# Minibinder mutants against a DUF2493 domain-containing protein

The target was a DUF2493 domain-containing protein from a marine sediment metagenome.

Target sequence: MKVIVCGDRHWIGWAAIKRELERLPSDTVIIHGAAKGADTIAGVLGVRMGLEVRVYPAEWEQFGRAAGAIRNKWMLDARPNLVLAFHNDIRRSRGTANMIGIARKKGVEVKLFED

Starting binder sequence: MSSEEIKRHARLALSAMKDEDDRILFVNLPLIILSLFDAGEDELAFDFRDVLWKLVEKNKPEDKVRINYIRNIKDKEELIRVAESILEAV

Computed backbone of the complex, before any changes:
């Protein structure tokens, strides 16, 4: 199973992320975009749980302001089964809102969590 | 997962935190220390102890007793308890 984790770059609620990752199959691959907060916390939790973690950093120098959206499309090209988004106000987030929007458009299940 | 992969992910997690919001570091740094101990990478976990006490020093420089305590931890179980305590306080 391949799962994208995204969310607020200020998210510190590691217990909420841990709870959701613990519900996943033991052969799950965690995919994240190397953003602060939810992404990196999920990455470190995934490593500690013995899960494979794949990191897709945005190429800001090459693509400027489009880099995050381009990176989100690259993560979708991996054909994930699920997106977990951790954010308290999605309307204030361009990156997480973009990830959710393009995932839903591709028919990928999205679960949004607030803290 | 190999110990080199664990080290790479630990370094990626830390390098992604360039901004001044150290609250994220108070989550990821303890988690990294614990994951390194889980993987049997005890020496590297103690290298991250040095990052940990510097983080505490940056955020609470007046707490010299705690900073010096963390800096001088030589016992694995003691460092695990400190890492867990920091996570619980988040």
């Amino acid at each position: 199973m391949k799962v994208i984790v995204c969310g607020d770059r200020h998210w510190i609620g590691w217990a909420a992320i841990k709870r959701e990752l613990e519900r996943l199959p033991s052969d799950t691959v965690i995919i994240h975009g190397a953003a602060k907060g939810a992404d990196t916390i999920a990455g470190v939790l995934g490593v500690r749980m013995g899960l494979e973690v794949r990191v897709y950093p945005a190429e800001w120098e090459q693509f400027g302001r489009a880099a995050g959206a381009i990176r989100n499309k690259w993560m979708l090209d991996a054909r994930p089964n699920l997106v977990l988004a951790f954010h308290n106000d999605i309307r204030r987030s361009r990156g997480t809102a973009n990830m959710i929007g393009i995932a839903r458009k591709k028919g990928v299940e999205v679960k949004l969590f607030e803290d | 997962m190999s110990s080199e992969e664990i080290k790479r992910h630990a370094r990626l997690a830390l390098s992604a935190m360039k901004d001044e919001d150290d609250r994220i570091l108070f989550v990821n740094l303890p988690l990294i220390i614990l994951s390194l101990f889980d993987a049997g990478e005890d020496e590297l976990a103690f290298d991250f102890r040095d990052v940990l006490w510097k983080l505490v020093e940056k955020n609470k420089p007046e707490d010299k007793v705690r900073i010096n305590y963390i800096r001088n931890i030589k016992d694995k179980e003691e460092l695990i308890r400190v890492a867990e305590s920091i996570l619980e306080a988040v």

All structures, and all effects on binding, were computed rather than measured.

## K18E/N28E/V90N

The K18E/N28E/V90N mutant was predicted to bind the target worse than the starting design. In the binder's second helix, Asn28 had hydrogen-bonded to target Thr40; Glu28 packed against it and bonded to the Gly37 backbone instead. The binder's terminal Val90 had rested on target Ile12 and Trp14, whereas polar Asn90 only grazed Trp14, a plausible source of the loss. Loop position 18 made no consistent contact either way.

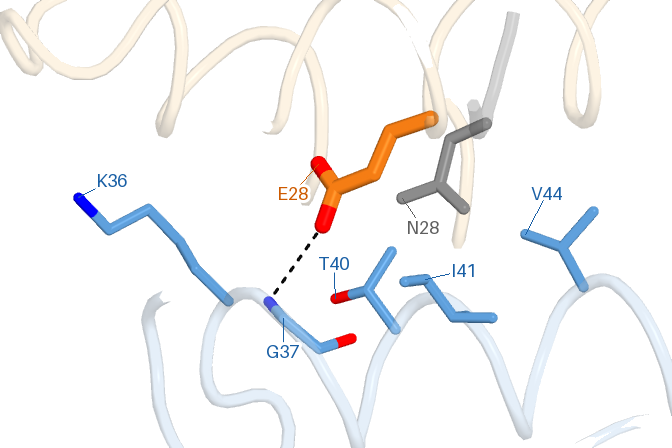
N28E near target Gly37 and Thr40, with the old side chain gray, the new one orange and target residues blue. Only one of the repeated predictions is pictured each time, with dashes for its possible hydrogen bonds; the description keeps to bonds found in a majority of the models.

## H9R/M17I

With H9R/M17I in place, predicted binding fell sharply, and no reliable complex emerged. In the binder's first helix, His9 had lain against target Val47 and Val53, while Met17 had no steady partner. A long, charged arginine may have suited those valines poorly.

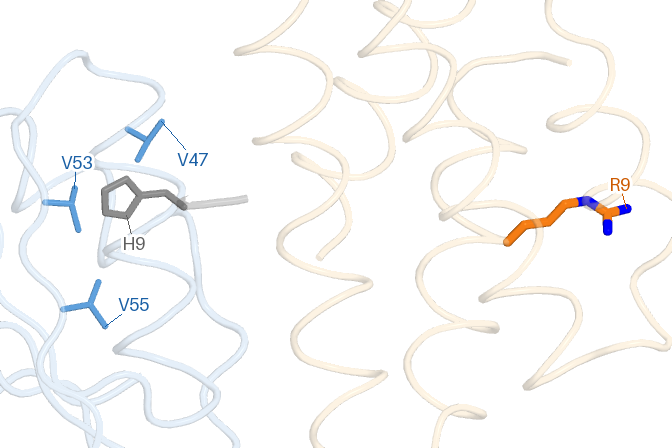
H9R, overlaid on the earlier pose, near target Val47, Val53 and Val55.

## H9F/L31I/L87M

Introduced into the starting design, H9F/L31I/L87M produced a large predicted loss in binding and left the pose uncertain. Besides His9, it replaced binder Leu31, which had covered target Val44 and Leu45, and Leu87, which had met target Trp14 through packing and a backbone hydrogen bond. All the new side chains were hydrophobic, suggesting that shape mattered too.

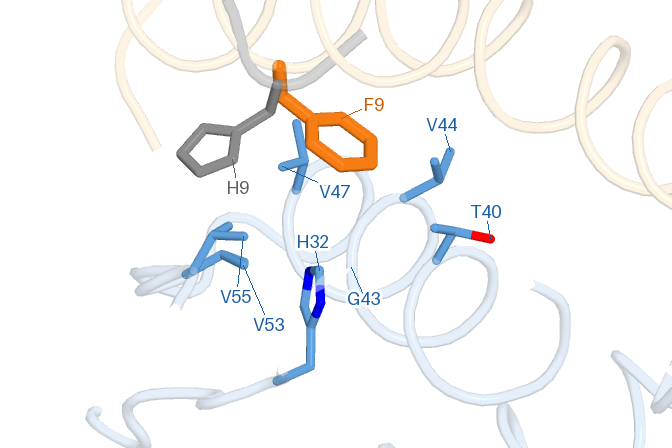
H9F, overlaid on the earlier pose, near target His32, Val47 and Val53.

## D19N/D21A/S35T

In silico, D19N/D21A/S35T greatly lowered affinity and gave no dependable pose. The binder's loop residues Asp19 and Asp21 had only brushed target Lys36 and His10, respectively, and Ser35 had packed against target Arg48. Removing negative charge near a lysine, or adding a branched residue to the second helix, could have been responsible.

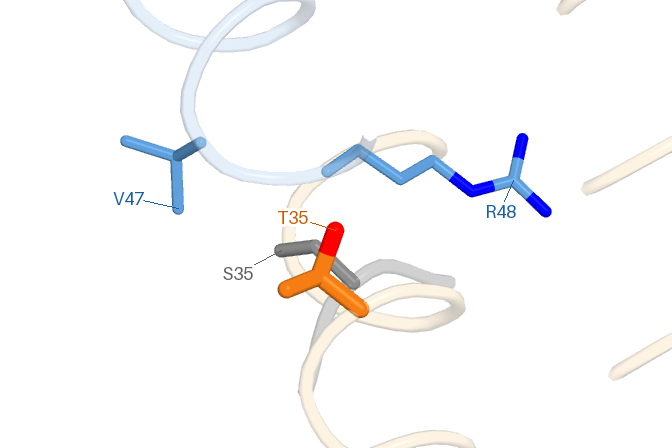
S35T, overlaid on the earlier pose, near target Val47 and Arg48.

## I24T/L31V

Swapped into the starting design, I24T/L31V severely impaired predicted binding, and the binder could not be placed with confidence. Its Ile24 had contacted target His10 and Gly37. Valine at 31, shorter than leucine and less favorable in a helix, may have covered target Val44 and Leu45 poorly.

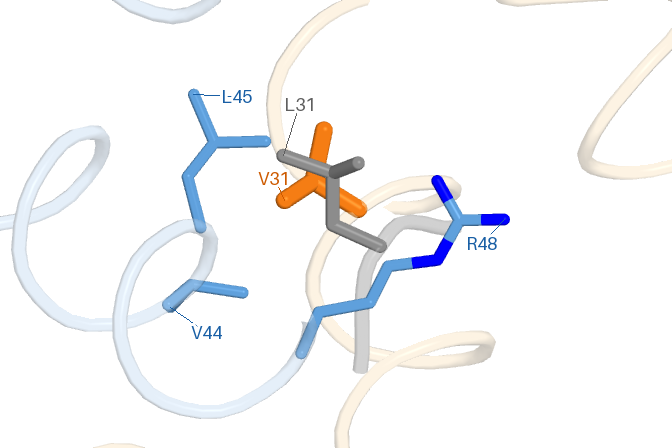
L31V near target Val44, Leu45 and Arg48.

## E5P/I24A

The E5P/I24A mutant was predicted to bind far better and became the best design so far. Binder Glu5 had lacked a steady contact, but Pro5, near the start of the first helix where proline is often tolerated, packed on target Val47. Ala24 only skimmed target Trp11, Ile12 and Gly37, where isoleucine had packed against His10 and Gly37.

The first helix also changed partners. Binder Met1, Ile6 and His9 stopped packing on target Val47, Arg8 reached Val55, and His9 met Gly43 and hydrogen-bonded to His32. The Arg8 and His9 gains had also appeared with K18E/N28E/V90N, so they could not alone explain the improvement. A nonpolar cover for target Val47 and less bulk at binder position 24 may both have helped.

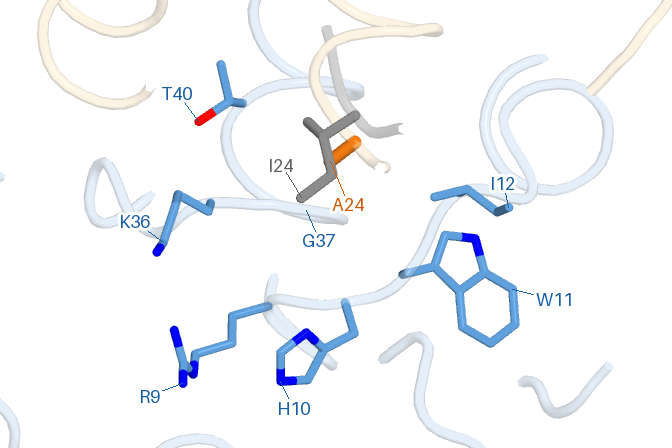
I24A near target His10, Trp11, Ile12 and Gly37.

## A24I/D38E

With A24I/D38E added to the best design so far, predicted binding fell steeply. Binder Glu38 kept the salt bridge that aspartate had made with target Arg48. The restored Ile24 pressed on target Gly37, while binder Asp21 lost its packing on target His10, and binder Asn28 its packing on Thr40. The larger side chain may have propped its neighbors away from the target.

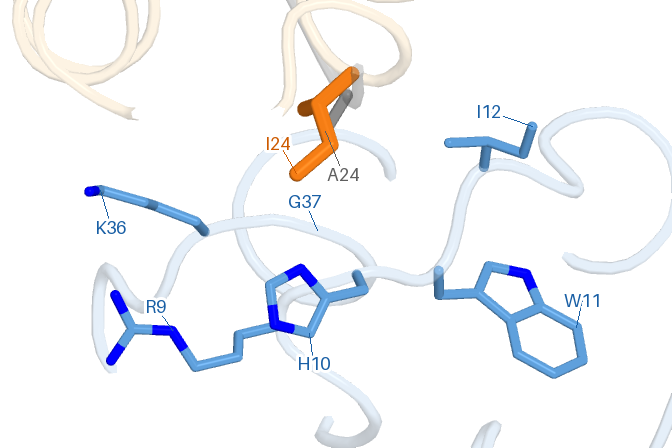
A24I near target His10, Trp11 and Gly37.

## A16K/A24I/D38K

Introduced into the best design so far, A16K/A24I/D38K produced a large predicted loss, with no convincing complex. Binder Ala16 had packed against target Lys36, and Asp38 had paired with target Arg48. Lysines there would face like charges, probably compounding any crowding from Ile24.

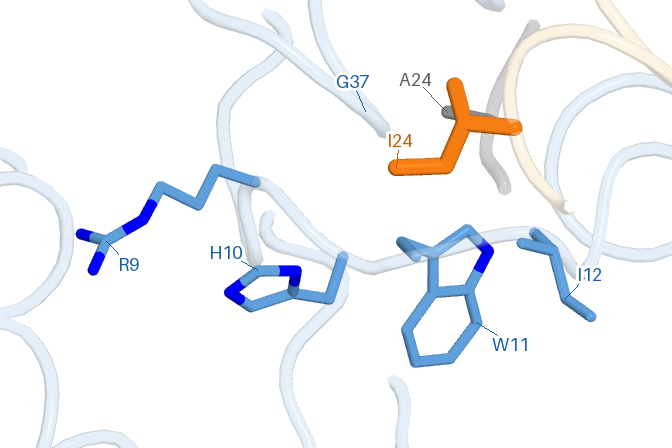
A24I near target His10, Ile12 and Gly37.

## D19G/V27E/V90I

In silico, D19G/V27E/V90I sharply lowered affinity and left the binding mode unresolved. Binder Val27 had sat against target Ile12, Trp14 and Ile41, a hydrophobic patch shared in part with Val90. Burying glutamate there was the likeliest cost, although Gly19 also removed the salt bridge that Asp19 now made with target Lys36.

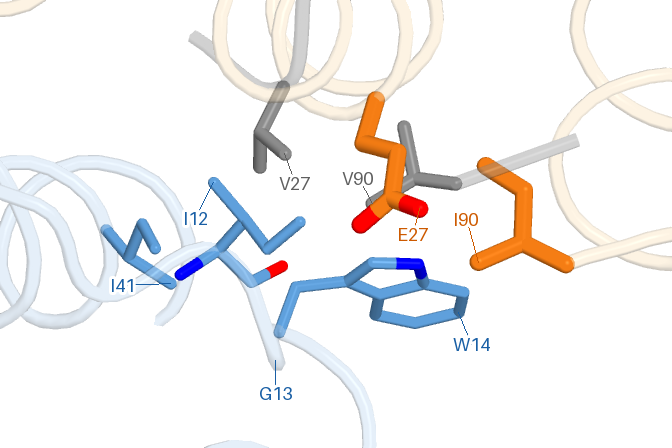
V27E and V90I near target Ile12, Trp14 and Ile41.

## I32E/S35N/L87M

Swapped into the best design so far, I32E/S35N/L87M badly impaired predicted binding and yielded no trustworthy pose. Binder Ile32 had packed on target Val44, an unpromising partner for a carboxylate. The other changes altered side chains against target Arg48 and Trp14, so the cause remained ambiguous.

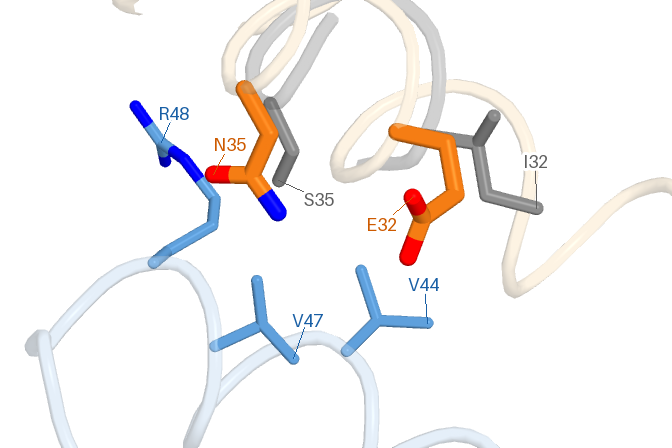
I32E and S35N, overlaid on the earlier pose, near target Val44, Val47 and Arg48.

## I6Y/R23K

The I6Y/R23K mutant was predicted to bind far worse than the best design so far. Binder Tyr6 packed on target Val47, and Lys23 on target Ile12, where the old residues had made only glancing contact. However, binder Asp21 lost its hydrogen bond and packing with target His10, and Asp19 stopped packing on Lys36. The loosened loop may have outweighed the local gains.

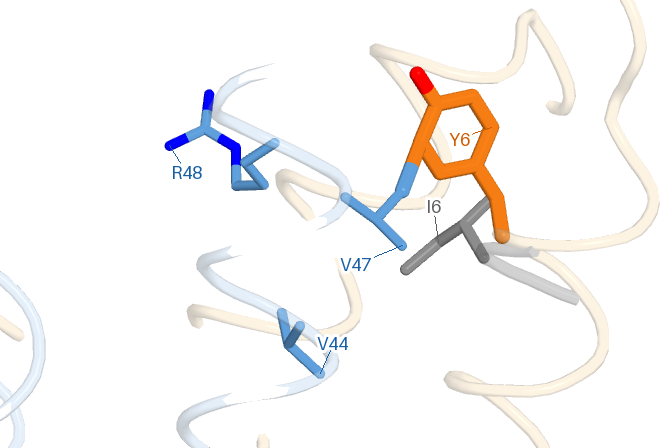
I6Y near target Val44, Val47 and Arg48.

## L12I/N28E/D38E

With L12I/N28E/D38E in place, predicted binding rose, and this mutant became the best design so far. Binder Ile12 packed on target Ala34 as leucine had, and Glu38 preserved the salt bridge to Arg48. Glu28 stayed against target Thr40 and added a hydrogen bond to the Gly37 backbone. Elsewhere, binder Ile6 settled on target Val44 and Asp21 gained a backbone hydrogen bond with Lys36, although Asp19 lost its packing on that lysine.

No change was isolated, but N28E and D38E had each appeared in a losing mutant. Their presence here suggested that accompanying changes, such as V90N and A24I, had driven those losses.

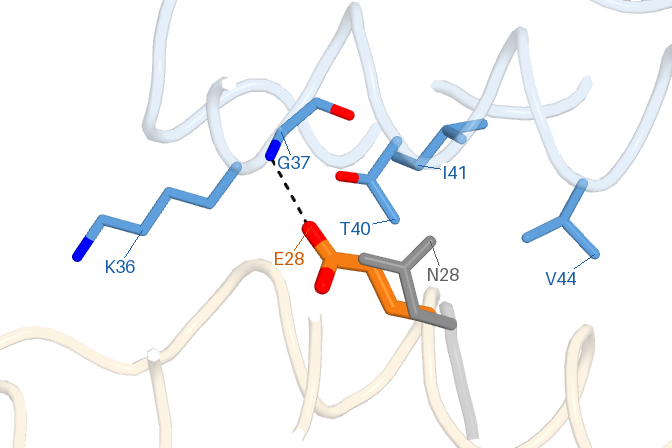
N28E near target Lys36, Gly37 and Thr40.

## L31I/S35Y/E38D

Introduced into the best design so far, L31I/S35Y/E38D produced a large predicted loss and no credible pose. Aspartate at binder position 38 had paired with target Arg48 before, which made the other changes more suspect. Tyr35 may have crowded that arginine, and branched Ile31 may have fitted target Val44 and Leu45 poorly.

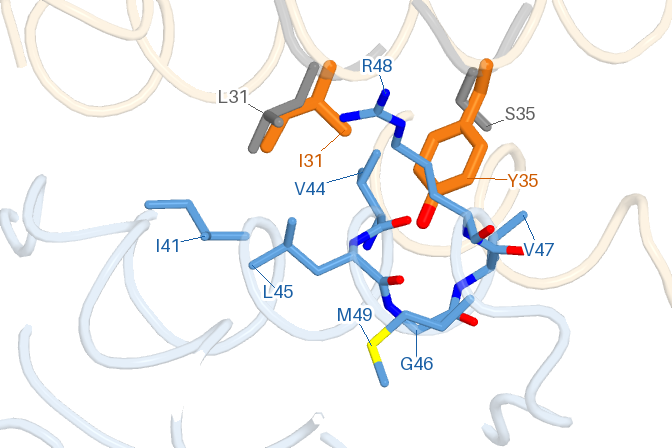
L31I and S35Y, overlaid on the earlier pose, near target Val44, Leu45 and Arg48.

## D19N/S35P

In silico, D19N/S35P lowered affinity far below that of the best design so far. Binder Asn19 gave up the salt bridge and scarcely reached target Lys36. Pro35 still packed on target Arg48, while binder Ala16 and Leu31 gained contact with target Lys36 and Ile41, respectively. The contacts did not fully explain so large a loss; proline may have strained the second helix.

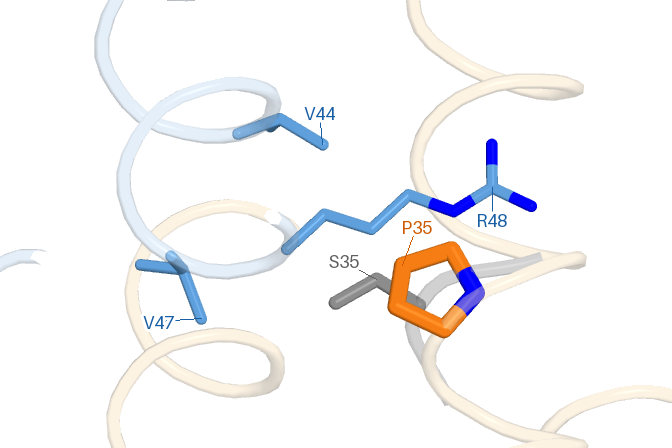
S35P near target Val44, Val47 and Arg48.

## D19S/R23S

Swapped into the best design so far, D19S/R23S left predicted binding about the same and was not carried forward. Binder Ser19 replaced the salt bridge to target Lys36 with a hydrogen bond, and Ala16 packed on that lysine. Ser23 made only faint contact with target His10, on which Arg23 had packed. Neither binder charge therefore appeared essential.

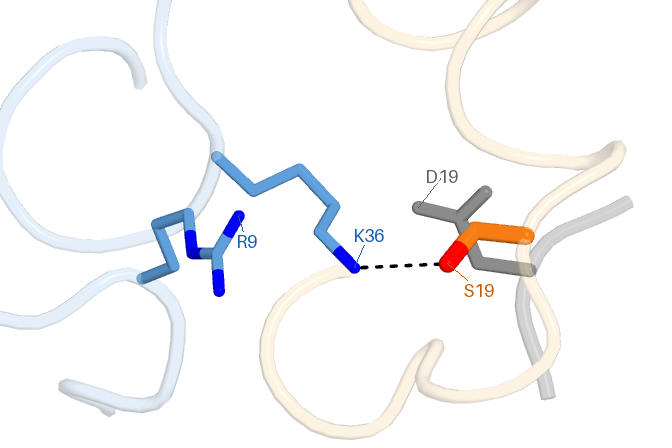
D19S near target Arg9 and Lys36.

## H9S/L34A

The H9S/L34A mutant was predicted to bind far worse than the best design so far, without a well-defined pose. Binder His9 had hydrogen-bonded to target His32 while packing on Gly43, Val44 and Val53, and Leu34 had lain against target Arg48. Both replacements were probably too small to fill those roles.

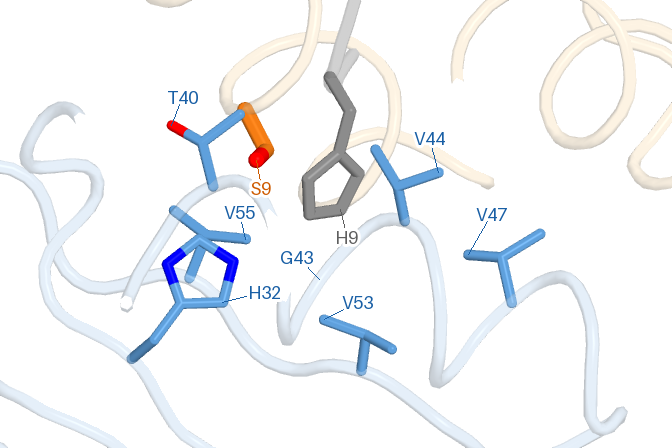
H9S, overlaid on the earlier pose, near target His32, Gly43, Val44 and Val53.

## The final design

The best design overall carried E5P/L12I/I24A/N28E/D38E. It was predicted to bind far better than the starting design, with a confidently modelled interface.

Final binder sequence: MSSEPIKRHARIALSAMKDEDDRALFVELPLIILSLFEAGEDELAFDFRDVLWKLVEKNKPEDKVRINYIRNIKDKEELIRVAESILEAV

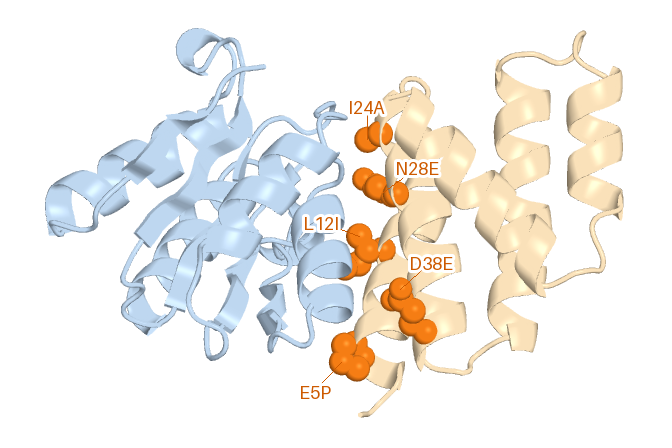
The final complex, with the target pale blue, the binder pale orange and side chains that differ from the start as orange spheres.

## What the predictions favor

The predictions favored nonpolar side chains over the target's hydrophobic patches. Binder Val27, Leu87 and Val90 covered the area around target Ile12, Trp14 and Ile41, while Ile6, Leu31 and Ile32 gathered on Val44, and Pro5 met Val47. Binder His9 supplied both packing and a hydrogen bond to target His32, and every mutant replacing it or Leu31 fared much worse.

Near the target's His10 and its Lys36–Gly37 loop, the favored binder had a small alanine at 24 and hydrogen-bonding partners in Asp21 and Glu28; position 19 tolerated aspartate or serine. Target Arg48 was best met by an acid at 38, with Leu34 and a small Ser35 alongside.

The predictions argued against charge at binder positions 27 and 32, lysines facing target Lys36 or Arg48, bulk at 6 or 24, and larger residues or proline at 35. Since every mutant combined changes, these preferences remained inferences about individual positions.